Interviewer: The target is a response regulator receiver domain-containing protein from Mucilaginibacter: MDQKNITSNILVIDDGEIDNIIFEKVVKRVMSNSNIDACYDAKSAIDKLMHISNTAPHLFPDYIFLDLTMPVMDGWDFLDEFRRLNIDPLKQSKIYLLSSSISIKDINRSRMNPLVFDFISKPMNRQKAEAIFEVS

The starting nanobody, numbered sequentially like the target, is: QVQLVESGGGLVQAGGSLRLSCAASGSISNILAMGWYRQAPGKQRELVATIYSTGKTKYADSVKGRFTISRDNAKNTVYLQMNSLKPEDTAVYYCRHRVRLRGRLGSYWGQGTQVTVSS

The predicted pose of the binder on its target:
């Protein structure tokens, strides 16, 4: 099975512009056939996902990486809204949470949320990306 | 290396029918969904129909009642029966297989087959 010709859609949701640039560069090296898109706030991400689900489902992300700390609407608020709007009823996306610090409370909370696949500390790096995407 | 190959496209008069097929050139494990997308010149690629591993189907509103998606699980082949074709159905039709490979999510895409519906 040759993974080189698989195309993956990846969305990162993080208000930090530098964090998004690092994410894109690191992940693109590991997942060269990926389409990486970024949102800088939770509300615009919700709006984009609703739009994609209805009008351009081929762009719906296979992976969502969601920063927990964002102004106005944080990552937990995003997860609540994502669930409330039933955006991904067939669970097509793997949702990873991103955090700059490791909090046992946040880790436990993430494990209890059925939408969350895993919790990843920032910054994204090659070793983490290789583990997430199972690339040798 | 897996390749998806579409067939069954061509020129047809409005009101006519076509049946598209999409076969994989190799073994694919863990297929989550198979589907058809289309793209007319100068437009974005859009969903036509998807069939999930559960058997659930989803259709674009513009094709509901006219198109039927089906699959042959043993051959990892997906079909699109297109009836009552209209000129606005003219597009390149692409096959997609959504897959999970050792936890990695992604899709294989075909190269496309042209469907042209004349008035």
């Amino acid at each position: 099975m040759d993974q080189k010709n698989i195309t993956s859609n990846i969305l990162v949701i993080d208000d930090g512009e530098i964090d998004n640039i690092i994410f894109e560069k690191v992940v693109k090296r590991v997942m060269s056939n990926s389409n990486i898109d970024a949102c800088y706030d939770a509300k615009s991400a919700i709006d984009k996902l609703m739009h994609i689900s209805n009008t351009a489902p081929h762009l719906f992300p296979d992976y969502i990486f969601l920063d927990l700390t964002m102004p106005v609407m944080d990552g937990w608020d995003f997860l609540d809204e994502f669930r409330r709007l039933n955006i991904d009823p067939l669970k097509q996306s793997k949702i990873y949470l991103l955090s700059s610090s490791i909090s046992i409370k946040d880790i436990n909370r993430s494990r209890m949320n059925p939408l969350v696949f895993d919790f990843i500390s920032k910054p994204m790096n090659r070793q983490k990306a290789e583990a997430i995407f199972e690339v040798s | 290396q897996v390749q998806l190959v579409e067939s069954g496209g061509g020129l047809v008069q409005a009101g006519g029918s076509l049946r598209l097929s999409c076969a994989a050139s190799g073994s694919i494990s863990n297929i989550l969904a198979m589907g058809w997308y289309r793209q007319a010149p100068g437009k974005q690629r859009e969903l036509v129909a998807t069939i999930y591993s559960t058997g659930k189907t989803k259709y674009a509103d513009s094709v509901k009642g006219r198109f039927t998606i089906s699959r042959d699980n043993a051959k990892n082949t997906v079909y699109l029966q297109m009836n009552s074709l209209k000129p606005e159905d003219t597009a390149v039709y692409y096959c997609r297989h959504r897959v999970r490979l050792r936890g990695r999510l992604g899709s294989y895409w075909g190269q496309g087959t042209q469907v042209t519906v004349s008035s």

Designer: All structures and changes in binding here are predicted, not measured.

Interviewer: Does the S27V variant still hold onto the target as well as before?

Designer: Yes, about as well, the predictions say. Neither serine nor valine at this CDR1 position makes steady contact with the target. The parent sequence stays.

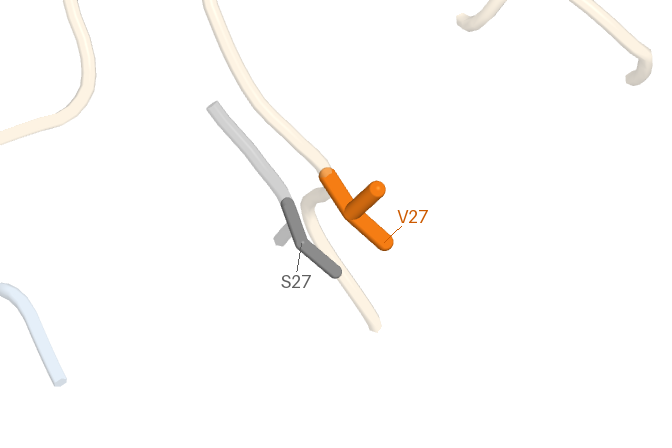
S27V, with no target residue close enough to draw; close-ups show the old side chain in gray, the new in orange and target residues in blue. Only one of the repeated predictions is pictured each time, with dashes for its possible hydrogen bonds; the discussion ignores those that don't recur across predictions.

Interviewer: Does R102Y disrupt the binder's association with the target?

Designer: No, predicted association is essentially unaffected. In CDR3, arginine only grazes target Q3 and E134. Tyrosine rests against Q3, but binder L101 loses its packing on target I6. The mutation is not kept.

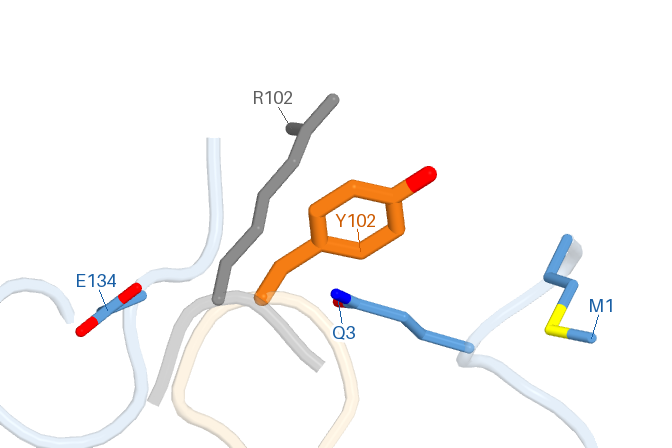
R102Y with target M1, Q3 and E134.

Interviewer: How does L105Y alter the way the binder recognises the target?

Designer: Predicted recognition improves. This CDR3 leucine makes backbone hydrogen bonds to target S8 and Y63 and lies against D62, Y63 and K94. Tyrosine keeps all that and also reaches Q92 and S93, so its broad ring probably covers the patch better.

Elsewhere, binder L32, K58 and R100 gain contacts, while L101 and G103 lose theirs. L105Y enters the parent sequence.

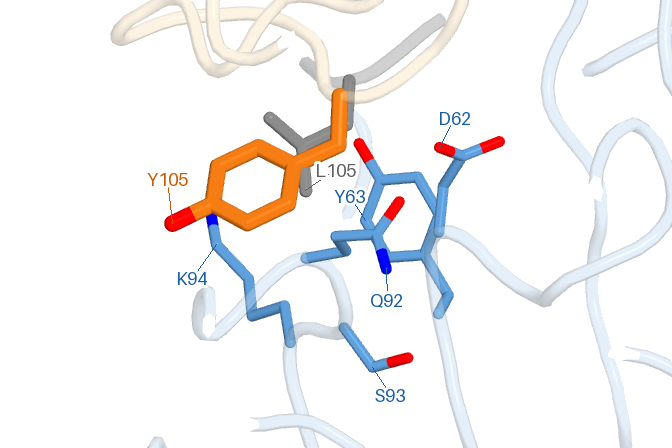
L105Y with target D62, Y63, Q92, S93 and K94.

Interviewer: After L32I, does the binder bind more or less avidly?

Designer: Apparently neither; modelled binding looks unchanged. The CDR1 leucine touches target Q92 and isoleucine has no steady partner, suggesting that this contact is dispensable. The parent sequence keeps leucine.

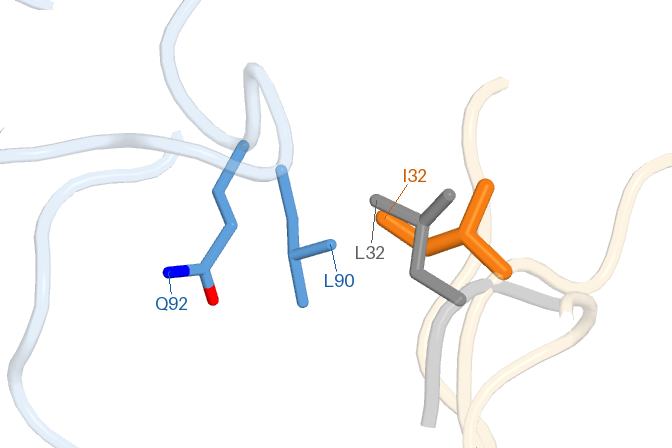
L32I with target L90 and Q92.

Interviewer: Suppose I say R102H would impair recognition. True?

Designer: True, predicted recognition suffers badly, and no reliable binding arrangement emerges. This CDR3 arginine only brushes target K94 and E134, and tyrosine was tolerated here in the starting sequence, so the contacts don't explain the loss. Arginine stays.

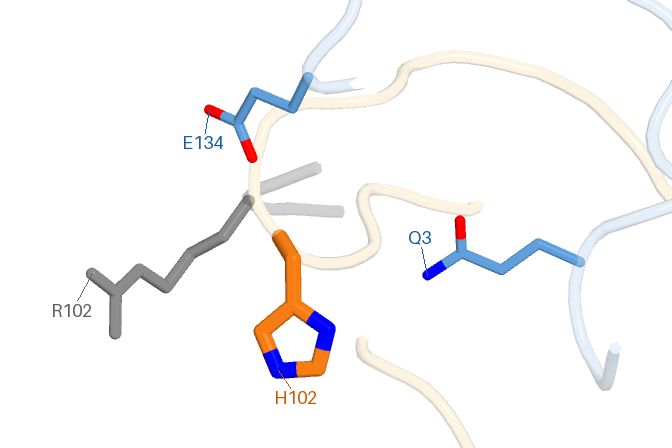
R102H with target Q3 and E134.

Interviewer: Does the R104S variant hold on as well as its parent?

Designer: No, it is predicted to hold on far less well, with no dependable placement on the target. This CDR3 arginine lies across target Q3, I6 and M31 and makes a backbone hydrogen bond to Q3. Serine is probably too short to span that surface, and it is dropped.

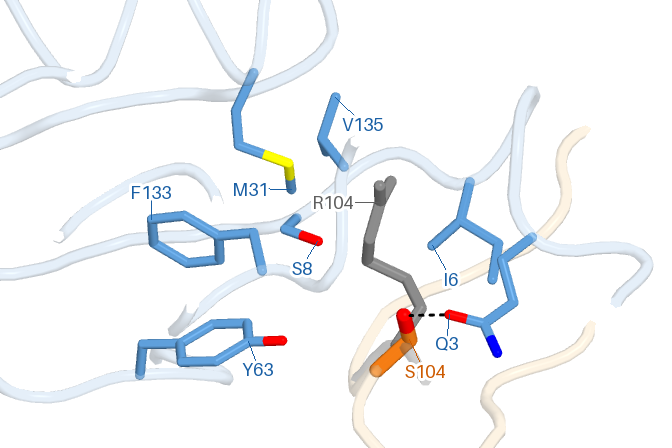
R104S with target Q3, I6, S8, M31, Y63, F133 and V135.

Interviewer: Does G103Y disrupt association?

Designer: No, it promotes association in the model. The CDR3 glycine merely skims target Q3, Y63, F133 and E134, whereas tyrosine packs against E134. Binder R104 also gains hydrogen bonds to target Q3 and the F133 backbone, though binder K58 loses one to target S53.

The ring may both add contact surface and settle the loop. G103Y joins L105Y in the parent sequence.

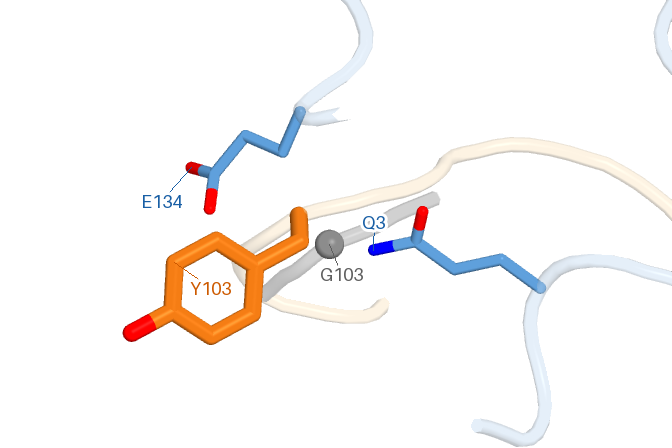
G103Y with target Q3 and E134.

Interviewer: What does R98T do to recognition?

Designer: Predicted recognition worsens sharply, and the complex can't be modelled with confidence. This CDR3 arginine forms a salt bridge with target D62 and hydrogen bonds to Q92 and the backbones of F60 and P61. Short, neutral threonine presumably cannot replace that network, so R98 remains.

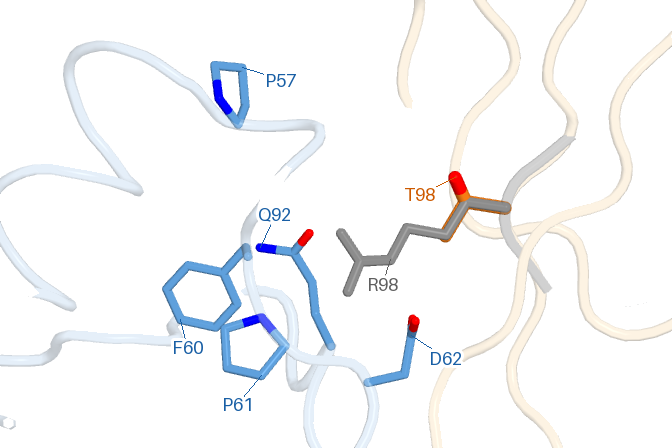
R98T laid onto the parent's pose, with target P57, F60, P61, D62 and Q92.

Interviewer: Is binding more or less avid after Y105D?

Designer: Less avid, the predictions suggest. Aspartate keeps the backbone bonds and gains a salt bridge with target K94, but gives up packing on D62, Q92 and S93. Binder R104 also loses its hydrogen bonds to target Q3 and F133. The charge pair seems not to repay the lost coverage, and tyrosine stays.

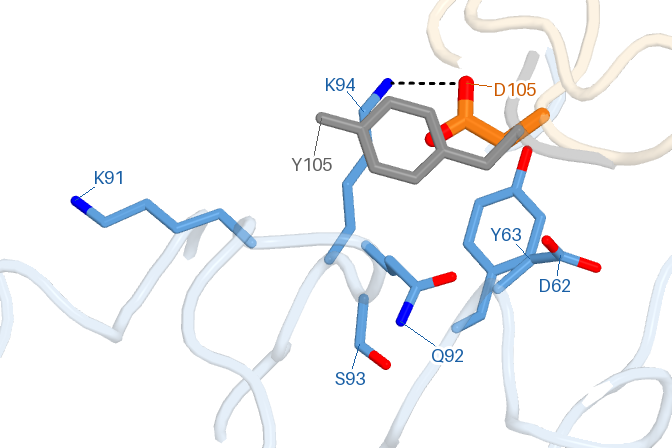
Y105D with target D62, Y63, K91, Q92, S93 and K94.

Interviewer: Would it be true to say that Y52T impairs recognition?

Designer: Yes, recognition is predicted to decline. The CDR2 tyrosine leans on target L90, while threonine makes no steady contact. A large ring probably shields that hydrophobic side chain in a way threonine cannot. The parent sequence is unchanged.

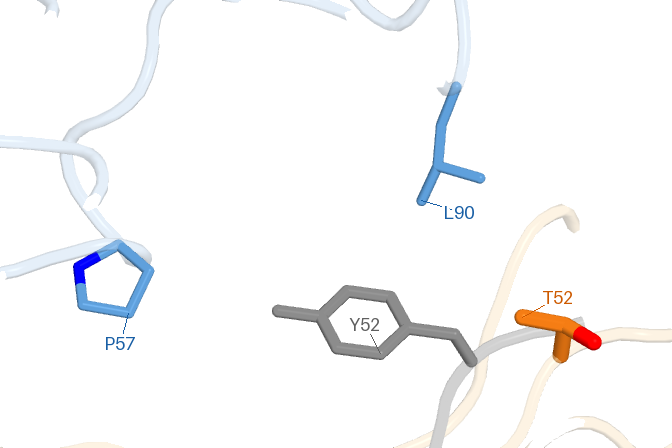
Y52T with target P57 and L90.

Interviewer: With S107N, does the binder still hold on as well?

Designer: No, its predicted hold is much weaker, and no trustworthy complex results. This CDR3 serine pairs backbone to backbone with target T7. Asparagine could in principle do the same, so that bond alone doesn't explain the result, though a larger side chain might crowd the pairing. Serine is retained.

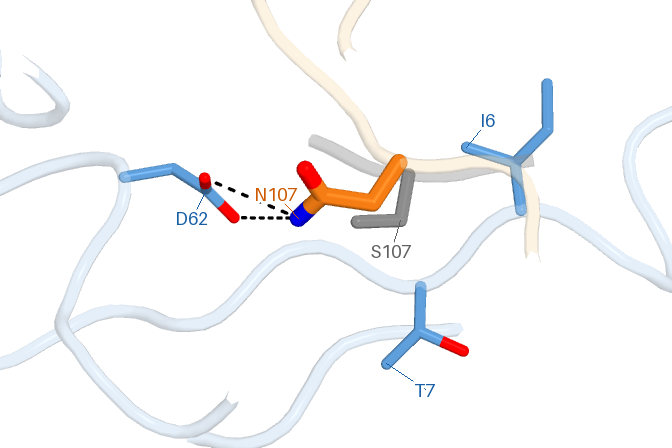
S107N with target I6, T7 and D62.

Interviewer: Does L101T disrupt association?

Designer: Yes, modelled association weakens. In the parent sequence this CDR3 leucine has only a glancing contact with target I6, and threonine has no steady one. That small difference hardly explains the decline, although branched threonine might alter the loop's shape. Leucine stays.

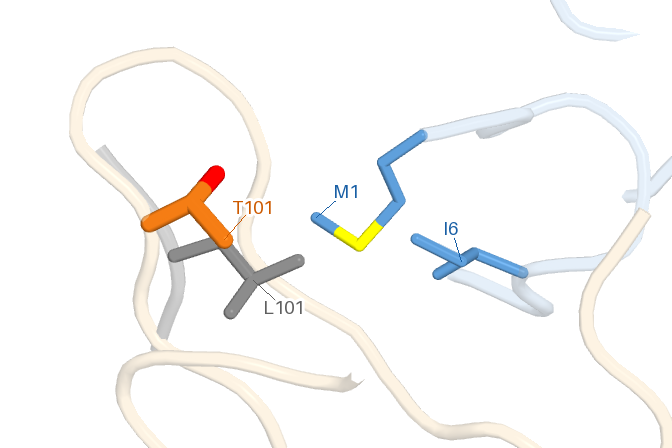
L101T with target M1 and I6.

Interviewer: How does Y52K affect recognition?

Designer: It becomes far worse in the prediction, leaving no convincing pose. The CDR2 ring that covered target L90 gives way to a flexible, charged chain. Together with the threonine result, this suggests that L90 favors a broad, uncharged partner. Y52 stays.

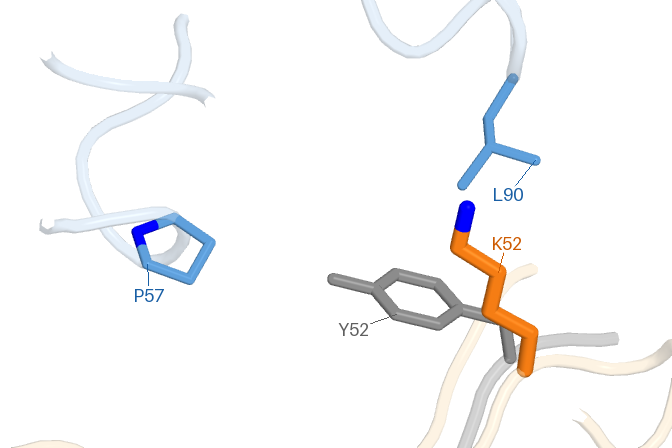
Y52K laid onto the parent's pose, with target P57 and L90.

Interviewer: After Y105Q, does it bind more or less avidly?

Designer: Much less avidly, according to the model. Glutamine keeps the backbone bonds to target S8 and Y63, but trades packing on D62, Q92 and S93 for hydrogen bonds to the D62 and Q92 backbones. Binder L32 also loses touch with target Q92, and binder R104 loses its bond to target Q3.

As with aspartate, new polar bonds seem a poor substitute for the ring, so tyrosine remains.

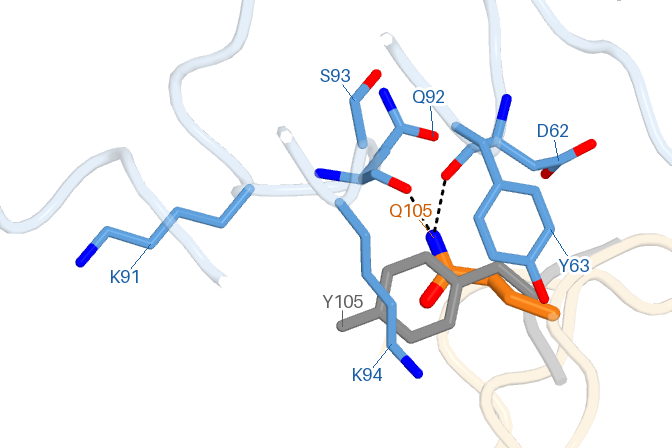
Y105Q with target D62, Y63, K91, Q92, S93 and K94.

Interviewer: I put it to you that R96N would impair recognition. True?

Designer: Not true; predicted recognition improves greatly. The arginine at the base of CDR3 presses against target H58, while asparagine has no steady target contact. Binder Y37, in the framework, gains a hydrogen bond to the H58 backbone, and binder Y105 loses contact with target S93.

Removing a bulky, charged side chain may let H58 settle against the framework, though that is an inference. R96N is carried forward.

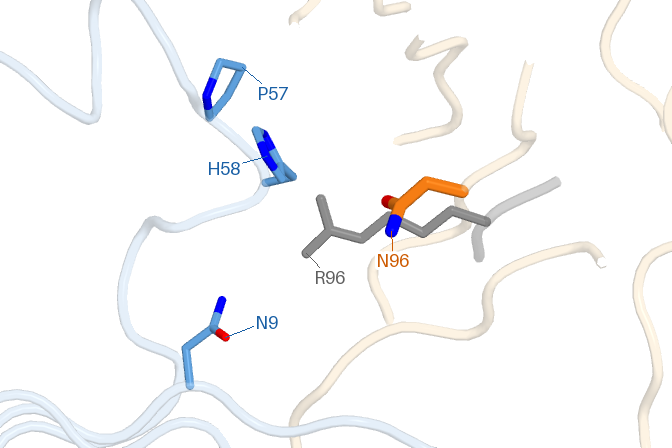
R96N with target N9, P57 and H58.

Interviewer: Which design comes out best overall?

Designer: The one carrying R96N+G103Y+L105Y, with a confidently modelled interface and far better predicted binding than the start: QVQLVESGGGLVQAGGSLRLSCAASGSISNILAMGWYRQAPGKQRELVATIYSTGKTKYADSVKGRFTISRDNAKNTVYLQMNSLKPEDTAVYYCNHRVRLRYRYGSYWGQGTQVTVSS

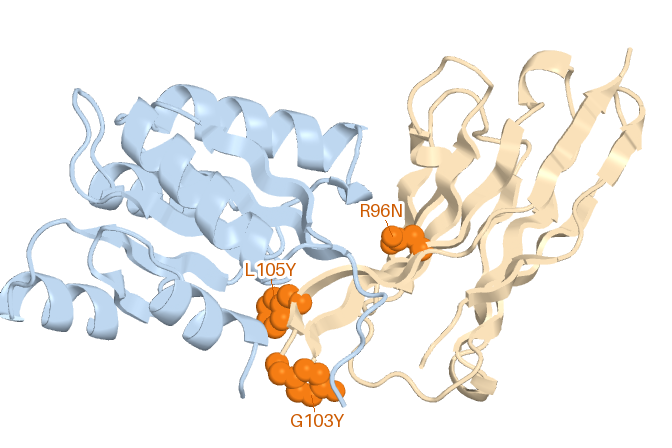
The whole final complex, with the target pale blue, the binder pale orange and side chains that differ from the start as orange spheres.

Interviewer: What does this target want from a binder?

Designer: The predictions favor an interface carried largely by CDR3. They favor arginine at binder 98 to pair with target D62, a long side chain such as arginine at 104 across target I6 and M31, and serine at 107, whose backbone meets target T7.

Tyrosine is preferred at binder 105 over target D62, Y63, Q92 and K94, at 52 against target L90, and over glycine at 103. Asparagine beats arginine at binder 96, near where framework Y37, L47 and W109 meet target P57 and H58.

The predictions argue against shortening binder R98 or R104, replacing Y52 or Y105 with non-aromatic polar or charged residues, and introducing threonine at 101, histidine at 102 or asparagine at 107. An extra salt bridge or hydrogen bond is not necessarily a gain when it costs packing.